Fitting a minibinder to an AsnC family protein

An exposed strand edge beside a greasy patch poses two chemical problems at once. The strand offers backbone hydrogen bonds that need precise alignment, while the patch needs nonpolar side chains of suitable size, with charged residues to accommodate around its rim. Such is the site considered here, on an AsnC family protein from Epibacterium ulvae. All structures and binding effects described below are computed, and none has been measured.

The target sequence is: MGCLPITVFVRVTLQGQTADVAGLFENEVRNIPEVLECYVMTGAADYLLRVVASDLKDYERFVRQRIHKIGCINSIDTSFVYGVVKQAHVFPKLGA

The starting design, an 81-residue minibinder, is: GMTLKELVRKIFDLRRSGKFSEEEAEKLVDKFLEENPYLLKLGHHHISFRHPGQPSEDTLAMLFAMAFVAMVIRERLAEAQ

Computed backbone of the complex, before any changes:
């Protein structure tokens, strides 16, 4: 039990409409090791984060200690991964 | 049968009331999976959780419940392969 990592996709909308708010958020996220990827998005959410924790205890610590510190967040929408259908590490380009 | 939202809510309630037991909560997830062997593959059981930037204790417990359910489901699906 607990050998598989917890993978979470987090959609964030920021409070406010200034470059200062975005800069603060981005700088805070850069310093959070559990956040492996952070993308600026078109659509309803401003950012999409991929968050990985090694187990449930580490995920609880991330939520309690990291999410509170990310300032200027209007809302967070969290989706949990319970299955992986495909994961590719190299962009397709030319034939092998 | 019990829906994924109802399962998550039961585990949330156990966590908030101080009655959460990993062993007993796993049994709840296992029962859900026995009742819903095909629905997990169709994506109709997606649950997301929206909350403000300052999470309450209720929000923390809900995230815990969702993480626990996802973790157990992920383990059971991997075992089935």
């Amino acid at each position: 039990m607990g050998c598989l990592p917890i993978t979470v996709f987090v959609r964030v909308t920021l409070q406010g409409q200034t470059a200062d708010v975005a800069g603060l958020f981005e700088n805070e996220v850069r310093n959070i090791p559990e956040v492996l990827e952070c993308y600026v998005m078109t659509g309803a959410a401003d950012y999409l984060l991929r968050v990985v924790a090694s187990d449930l205890k580490d995920y609880e610590r991330f939520v309690r200690q990291r999410i509170h510190k990310i300032g200027c967040i209007n809302s967070i929408d969290t989706s949990f991964v319970y299955g992986v259908v495909k994961q590719a590490h190299v962009f397709p380009k030319l034939g092998a | 049968g019990m829906t994924l939202k109802e399962l998550v809510r039961k585990i949330f309630d156990l966590r908030r009331s101080g009655k959460f037991s990993e062993e007993e909560a796993e049994k709840l997830v296992d029962k859900f999976l026995e009742e819903n062997p095909y629905l997990l593959k169709l994506g109709h059981h997606h649950i997301s959780f929206r909350h403000p930037g300052q999470p309450s204790e209720d929000t923390l417990a809900m995230l815990f419940a969702m993480a626990f359910v996802a973790m157990v489901i992920r383990e059971r699906l991997a075992e089935a392969q």

At the start, binder F49 and H51 pair through their backbones with target T78 and I76. The binder's fourth helix lays L60, L63, F64 and A67 against a surface formed by target L56, Y59, V63 and F80, then continues toward target Y82. At the rim, binder R15 and E57 form salt bridges with target E60 and R64, respectively. Mutations are always in the binder, and each trial is compared with the current lead, initially this starting design.

Trial 1, L60K+L63V+E75D, is strongly disfavored by the calculation. No reliable bound pose emerges. In the lead, binder L60 rests on target V63 and R64, binder L63 meets target V63, T78 and F80, and binder E75 hydrogen bonds to the backbone of target G2. Shortening a central leucine could leave a cavity, but the added charge and the shorter acid may also contribute.

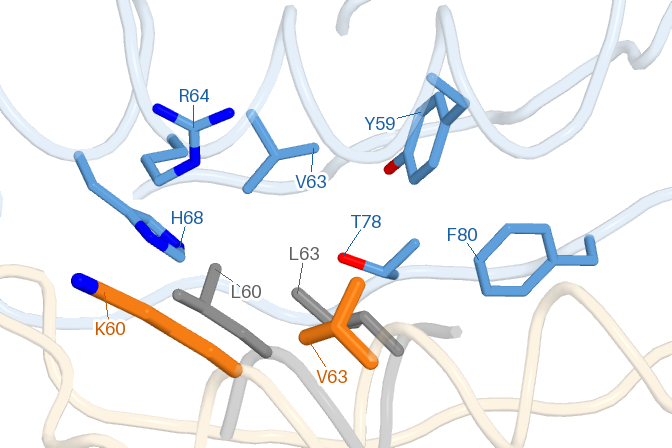
L63V and L60K near target V63, R64, T78 and F80, with old side chains in gray, new ones in orange and target residues in blue. These views use one predicted model apiece and draw its polar contacts as dashes; a bond that most other predictions lack is treated as absent in the text.

Trial 2, R50K, is neither favored nor disfavored. Both side chains only graze target S75, I76 and D77, and both are positively charged, so the exchange alters little. The lead stays as it is.

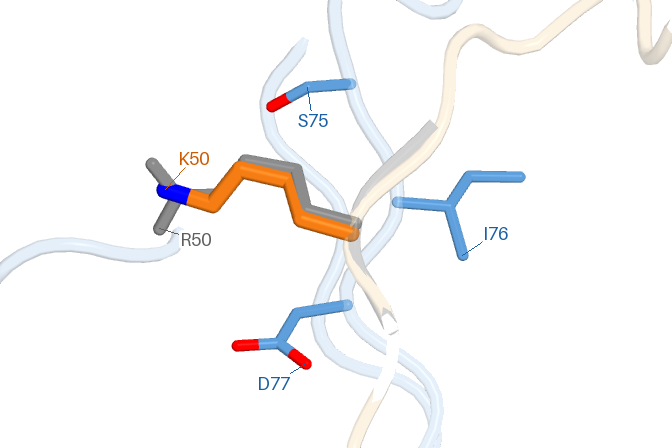
R50K beside target S75, I76 and D77.

In trial 3, A70R is heavily disfavored, and the complex can no longer be modelled with confidence. Binder A70 sits against the ring of target F80. A spot that suits a methyl group probably lacks room for a long, charged side chain.

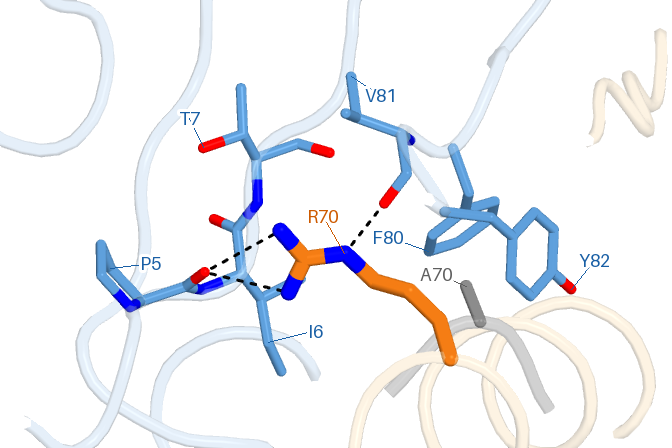
A70R with target F80, V81 and Y82.

Trial 4, R74A, leaves the prediction essentially unchanged and is not kept. Alanine gives up the arginine's contact with target L4 but still touches target Y82, while binder A67 picks up target I6. The long side chain appears dispensable in this design.

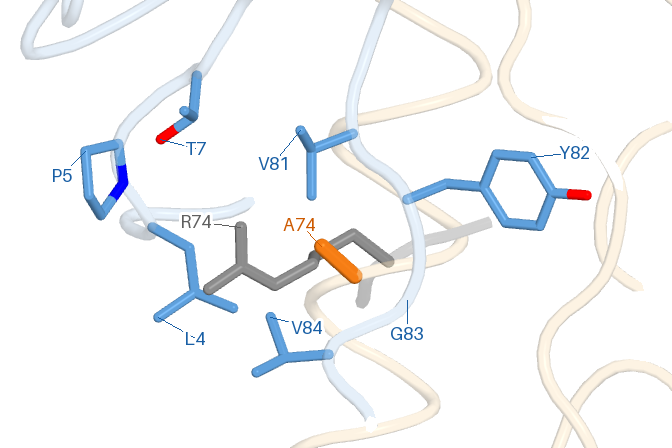
R74A near target L4, P5, T7 and Y82.

Trial 5 combines I47Y+H51T+L63S, which the calculation strongly disfavors. No dependable pose results. Binder I47 has only marginal contacts in the lead, but H51 pairs with and packs against target I76, and L63 occupies the nonpolar center, where a small polar serine would be a poor substitute. As in trial 1, shrinking L63 accompanies a collapse, though neither trial isolates it.

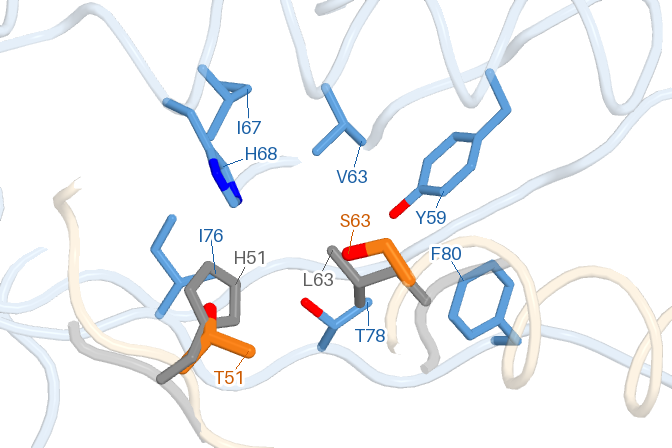
L63S and H51T with target V63, I76, T78 and F80.

In trial 6, R50I+M66I+L77I is disfavored. Binder I50 now leans on target D77, I66 stays on target F80, and I77 reaches target Y82. Several other residues gain contact with target M1, but binder L63 loses target F80. One reading is that gains at a chain end cannot repay looser central packing.

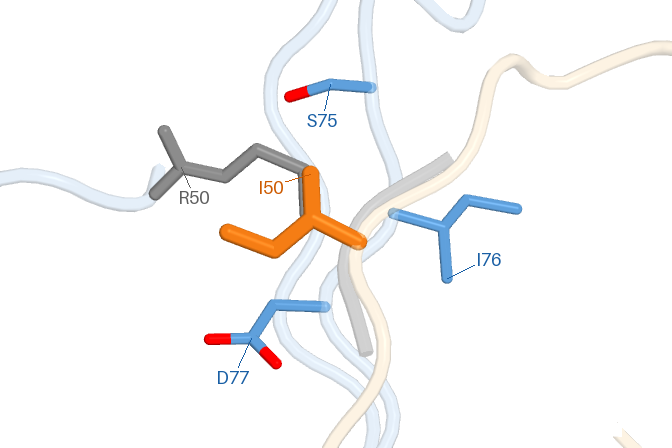
R50I beside target S75, I76 and D77.

The calculation also disfavors trial 7, F49M+I73D+E75G. Methionine preserves the backbone bond to target T78. However, binder D73 scarcely reaches target Y82, which isoleucine covers in the lead, and G75 loses the contacts with target M1 and G2. Aspartate is a poor partner for an aromatic face and glycine tends to destabilize helices, so either may contribute.

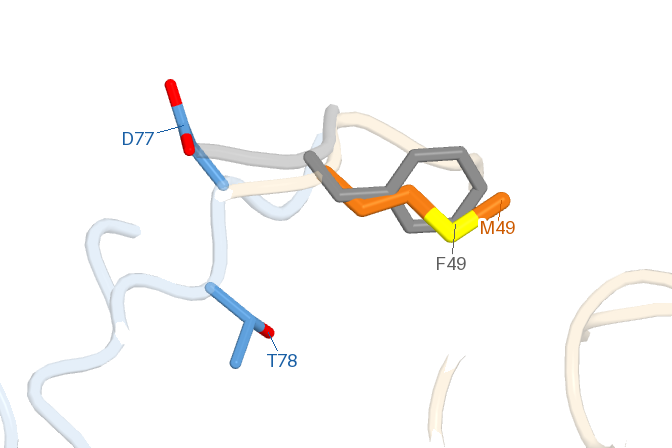
F49M beside target D77 and T78.

Trial 8, F64Y, makes no appreciable difference and is set aside. Tyrosine lies against target L56 and E60 just as phenylalanine does, suggesting that the ring provides the contact and the hydroxyl is merely tolerated.

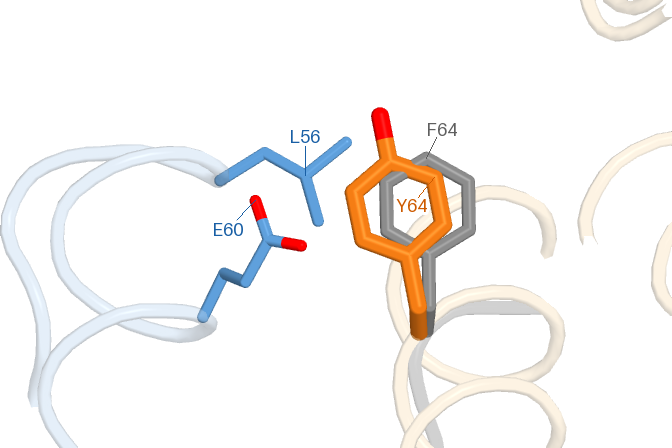
F64Y against target L56 and E60.

Trial 9, R15K+R50K+L77R, is favored by the calculation and becomes the current lead. Binder K15 keeps the salt bridge to target E60 without the arginine's close approach to the like charge of target R64. Binder K50 settles against target S75 and D77, and R77 lies along target Y82 and G83, where leucine hardly makes contact. Since R50K alone is neutral, reduced repulsion and longer reach are plausible explanations, but their shares cannot be separated.

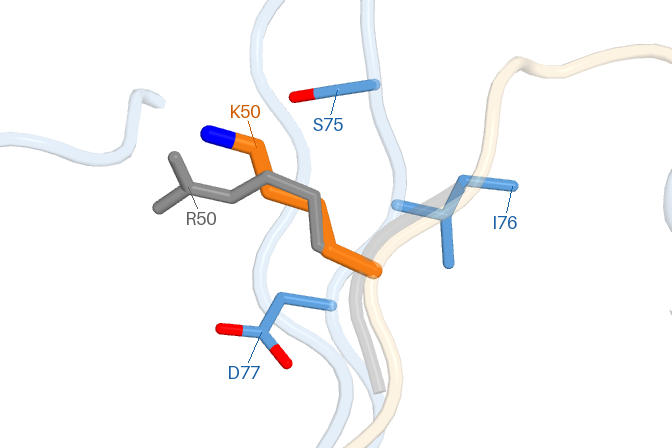
R50K with target S75, I76 and D77.

In trial 10, F68H comes out about level with the lead and is not adopted. The smaller, more polar ring still rests on target L56, while binder S48 loses its packing against target S79. This position does not seem to require phenylalanine.

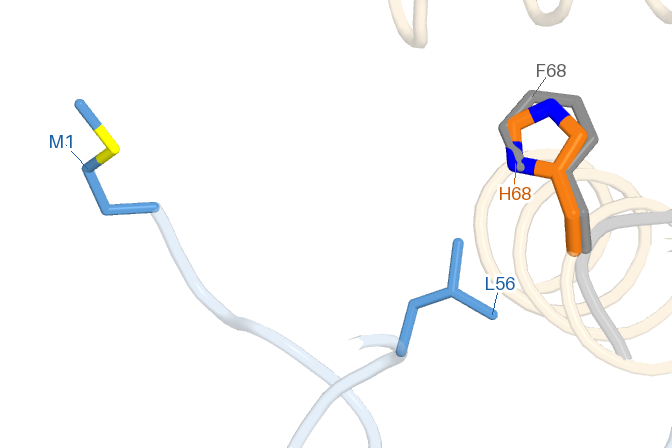
F68H near target M1 and L56.

Trial 11, H45K, is favored and joins the lead. The histidine only brushes target Y82, and the lysine has no persistent target contact. Elsewhere, binder E75 gains target M1 and binder K50 loses target S75. These small shifts do not explain the result.

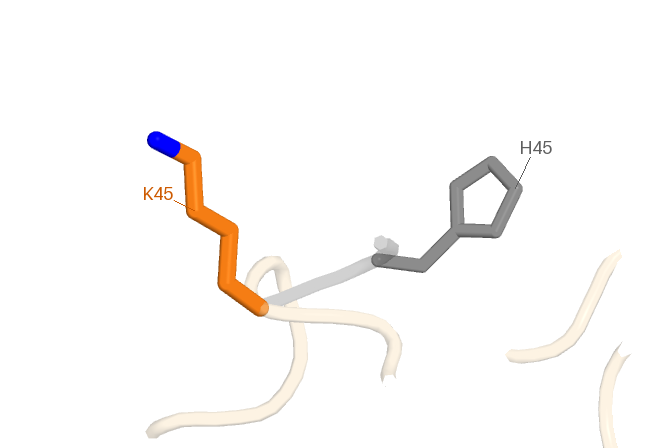
H45K, with no target residue close enough to be drawn.

Trial 12, F49Y+L60M+R74E, is disfavored. Binder Y49 retains the backbone pairing with target T78, and M60 still covers target V63 and R64. The clearest change is at binder R74, which in this lead hydrogen bonds to target T7 and the backbone of target P5. Glutamate keeps the packing on target L4 and Y82 but loses both bonds, and it cannot donate to a backbone carbonyl. That may be the cost, although alanine is tolerated here in the starting design and the other mutations could matter.

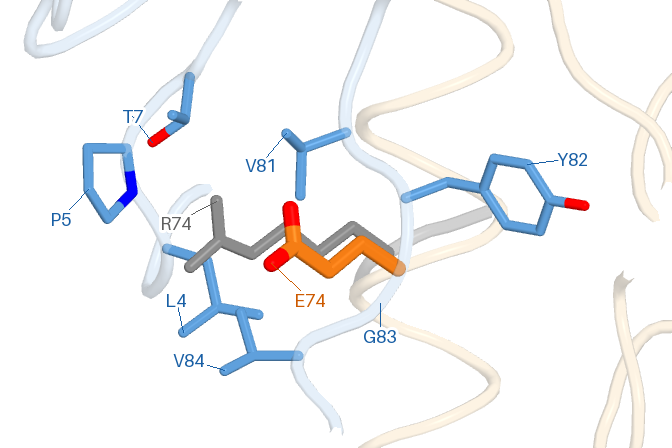
R74E near target L4, P5, T7 and Y82.

With L60R in trial 13, the calculation shows no real preference, so the lead stands. Arginine keeps the leucine's packing on target V63 and R64, presumably through its hydrocarbon stem. It also brings like charges together, and the salt bridge from binder E57 to target R64 disappears. This tolerance suggests that positive charge at binder position 60 is not enough to explain trial 1.

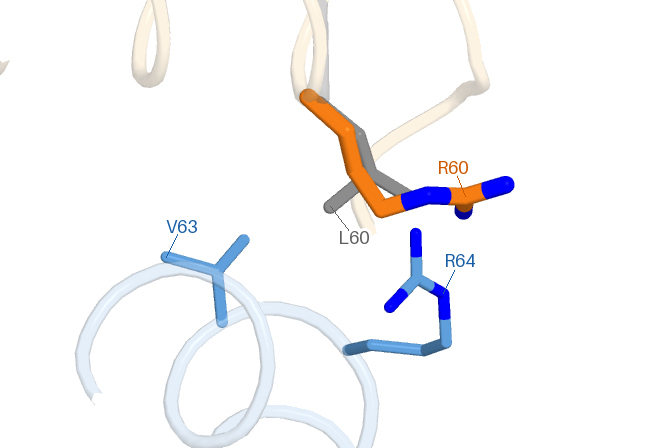
L60R against target V63 and R64.

Trial 14, H51K, is disfavored by the calculation. Histidine both packs on target I76 and pairs with its backbone, whereas lysine only skims target I73 and N74. Binder F49 also loses its backbone bond to target T78, and binder S48 and K50 lose their packing on the same strand. Lysine has the same backbone groups as histidine, so the ring probably helps hold the strands in register.

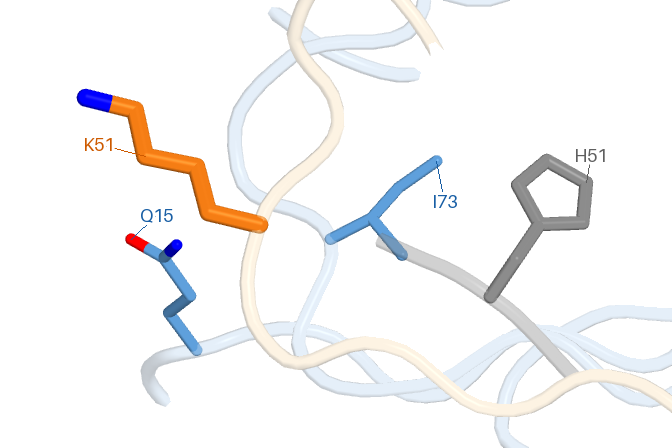
H51K near target Q15 and I73, with the old binder laid onto the new pose.

Trial 15, F68Y, is neutral and is left behind. The contact with target L56 persists, as it does with histidine. All three rings appear to serve about equally well.

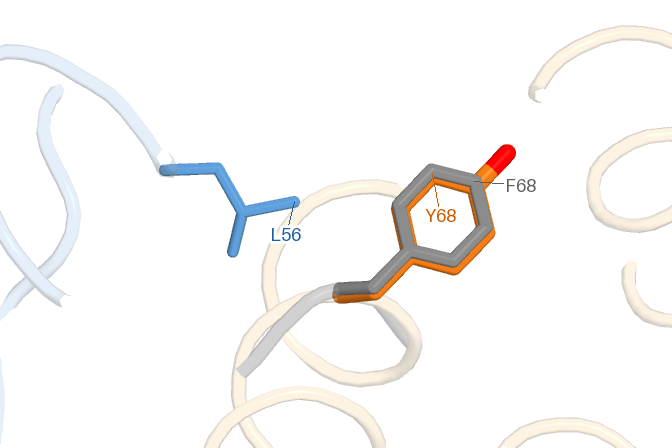
F68Y against target L56.

In trial 16, K50R+F64L+A70V is disfavored. Binder R50 adds a salt bridge to target D77, and V70 remains on target F80 and Y82. Binder L64, however, leaves target L56 and lies on target Y59, E60 and V63. New hydrogen bonds form from the loop after the binder strand, but binder K15 loses its salt bridge, L60 loses target R64, and L63 loses target V63. A smaller residue at 64 and a larger one at 70 may together reseat the helix.

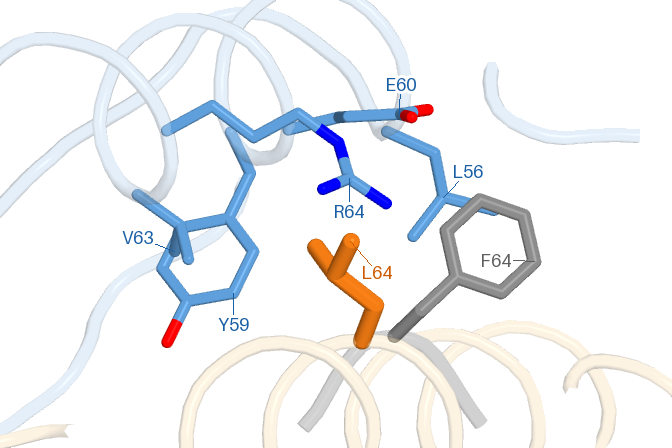
F64L among target L56, Y59, E60, V63 and R64.

The calculation disfavors K50R+L60M+A67F in trial 17. Binder R50 again bridges to target D77, and M60 extends to target E60. Binder F67 keeps the alanine's contacts with target I6, Y59 and F80 and adds target A53, D55 and L56, while binder R74 loses its hydrogen bond to target T7. The large ring may crowd a closely fitted spot, though it is not tested alone. Additional contacts do not guarantee stronger predicted binding.

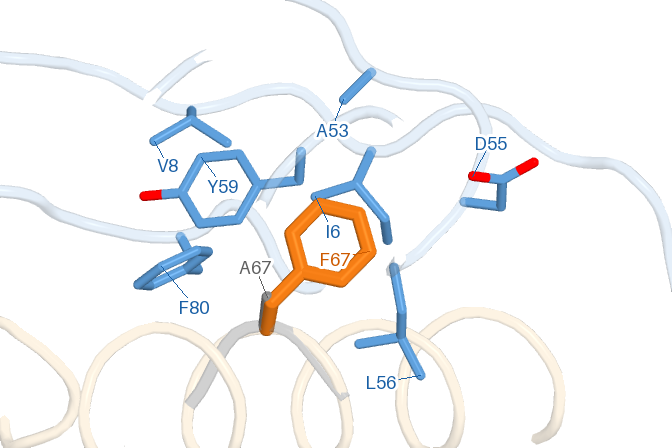
A67F among target I6, A53, D55, L56, Y59 and F80.

Trial 18, G1S+I47S+F68H, is favored and becomes the current lead. Neither binder serine makes a lasting target contact, so the faint contacts of I47 with the target strand vanish, while binder H68 stays on target L56. Binder F20 now also reaches target L56, and binder E75 moves from target M1 to target L4, packing against it and hydrogen bonding to its backbone. F68H alone is neutral in an earlier lead, so the gain may reflect the serines or an indirect adjustment by the whole combination.

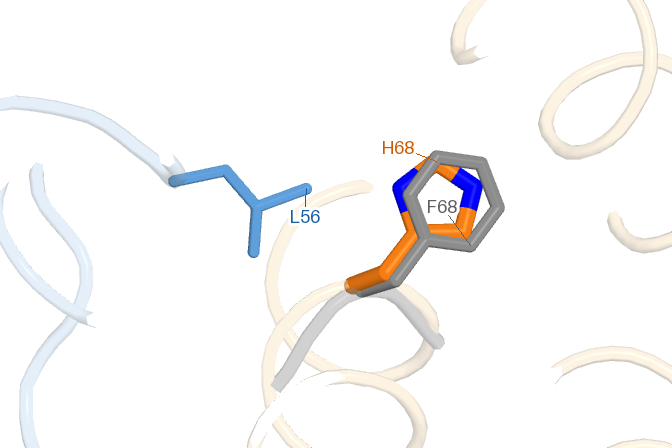
F68H beside target L56.

This last lead is the best design overall. It carries G1S+R15K+H45K+I47S+R50K+F68H+L77R, has a confidently modelled interface, and is strongly favored over the start by the calculation.

Its sequence is: SMTLKELVRKIFDLKRSGKFSEEEAEKLVDKFLEENPYLLKLGHKHSSFKHPGQPSEDTLAMLFAMAHVAMVIRERRAEAQ

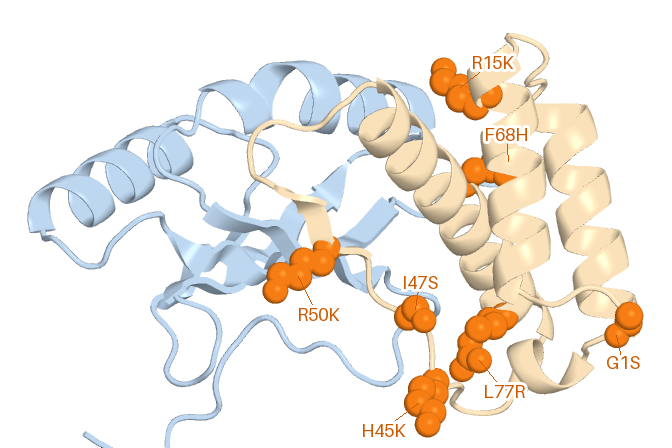
The final complex, with the target in pale blue, the binder in pale orange and side chains that differ from the start as orange spheres.

Against this target, the predictions favor a paired strand beside a closely fitted helix. Binder F49 and H51 supply the backbone bonds to target T78 and I76, with histidine preferred to lysine at 51. On the helix, the favored designs all retain L63 against target V63 and F80, an aromatic ring at 64 against target L56, small alanines at 67 and 70 over target F80, and nonpolar I73 on target Y82. Binder position 60 accepts leucine or arginine, and position 68 accepts any of the rings tried.

Around the rim, the predictions favor a combination that includes binder K15 opposite target E60 and binder R77 along target Y82, with binder R74 available to donate hydrogen bonds near target P5 and T7. The clearest things to avoid are arginine at binder position 70 and lysine at 51. On the weaker evidence of combined mutations, the predictions also argue against shrinking binder L63 or F64, enlarging A67, or placing acids at 73 and 74.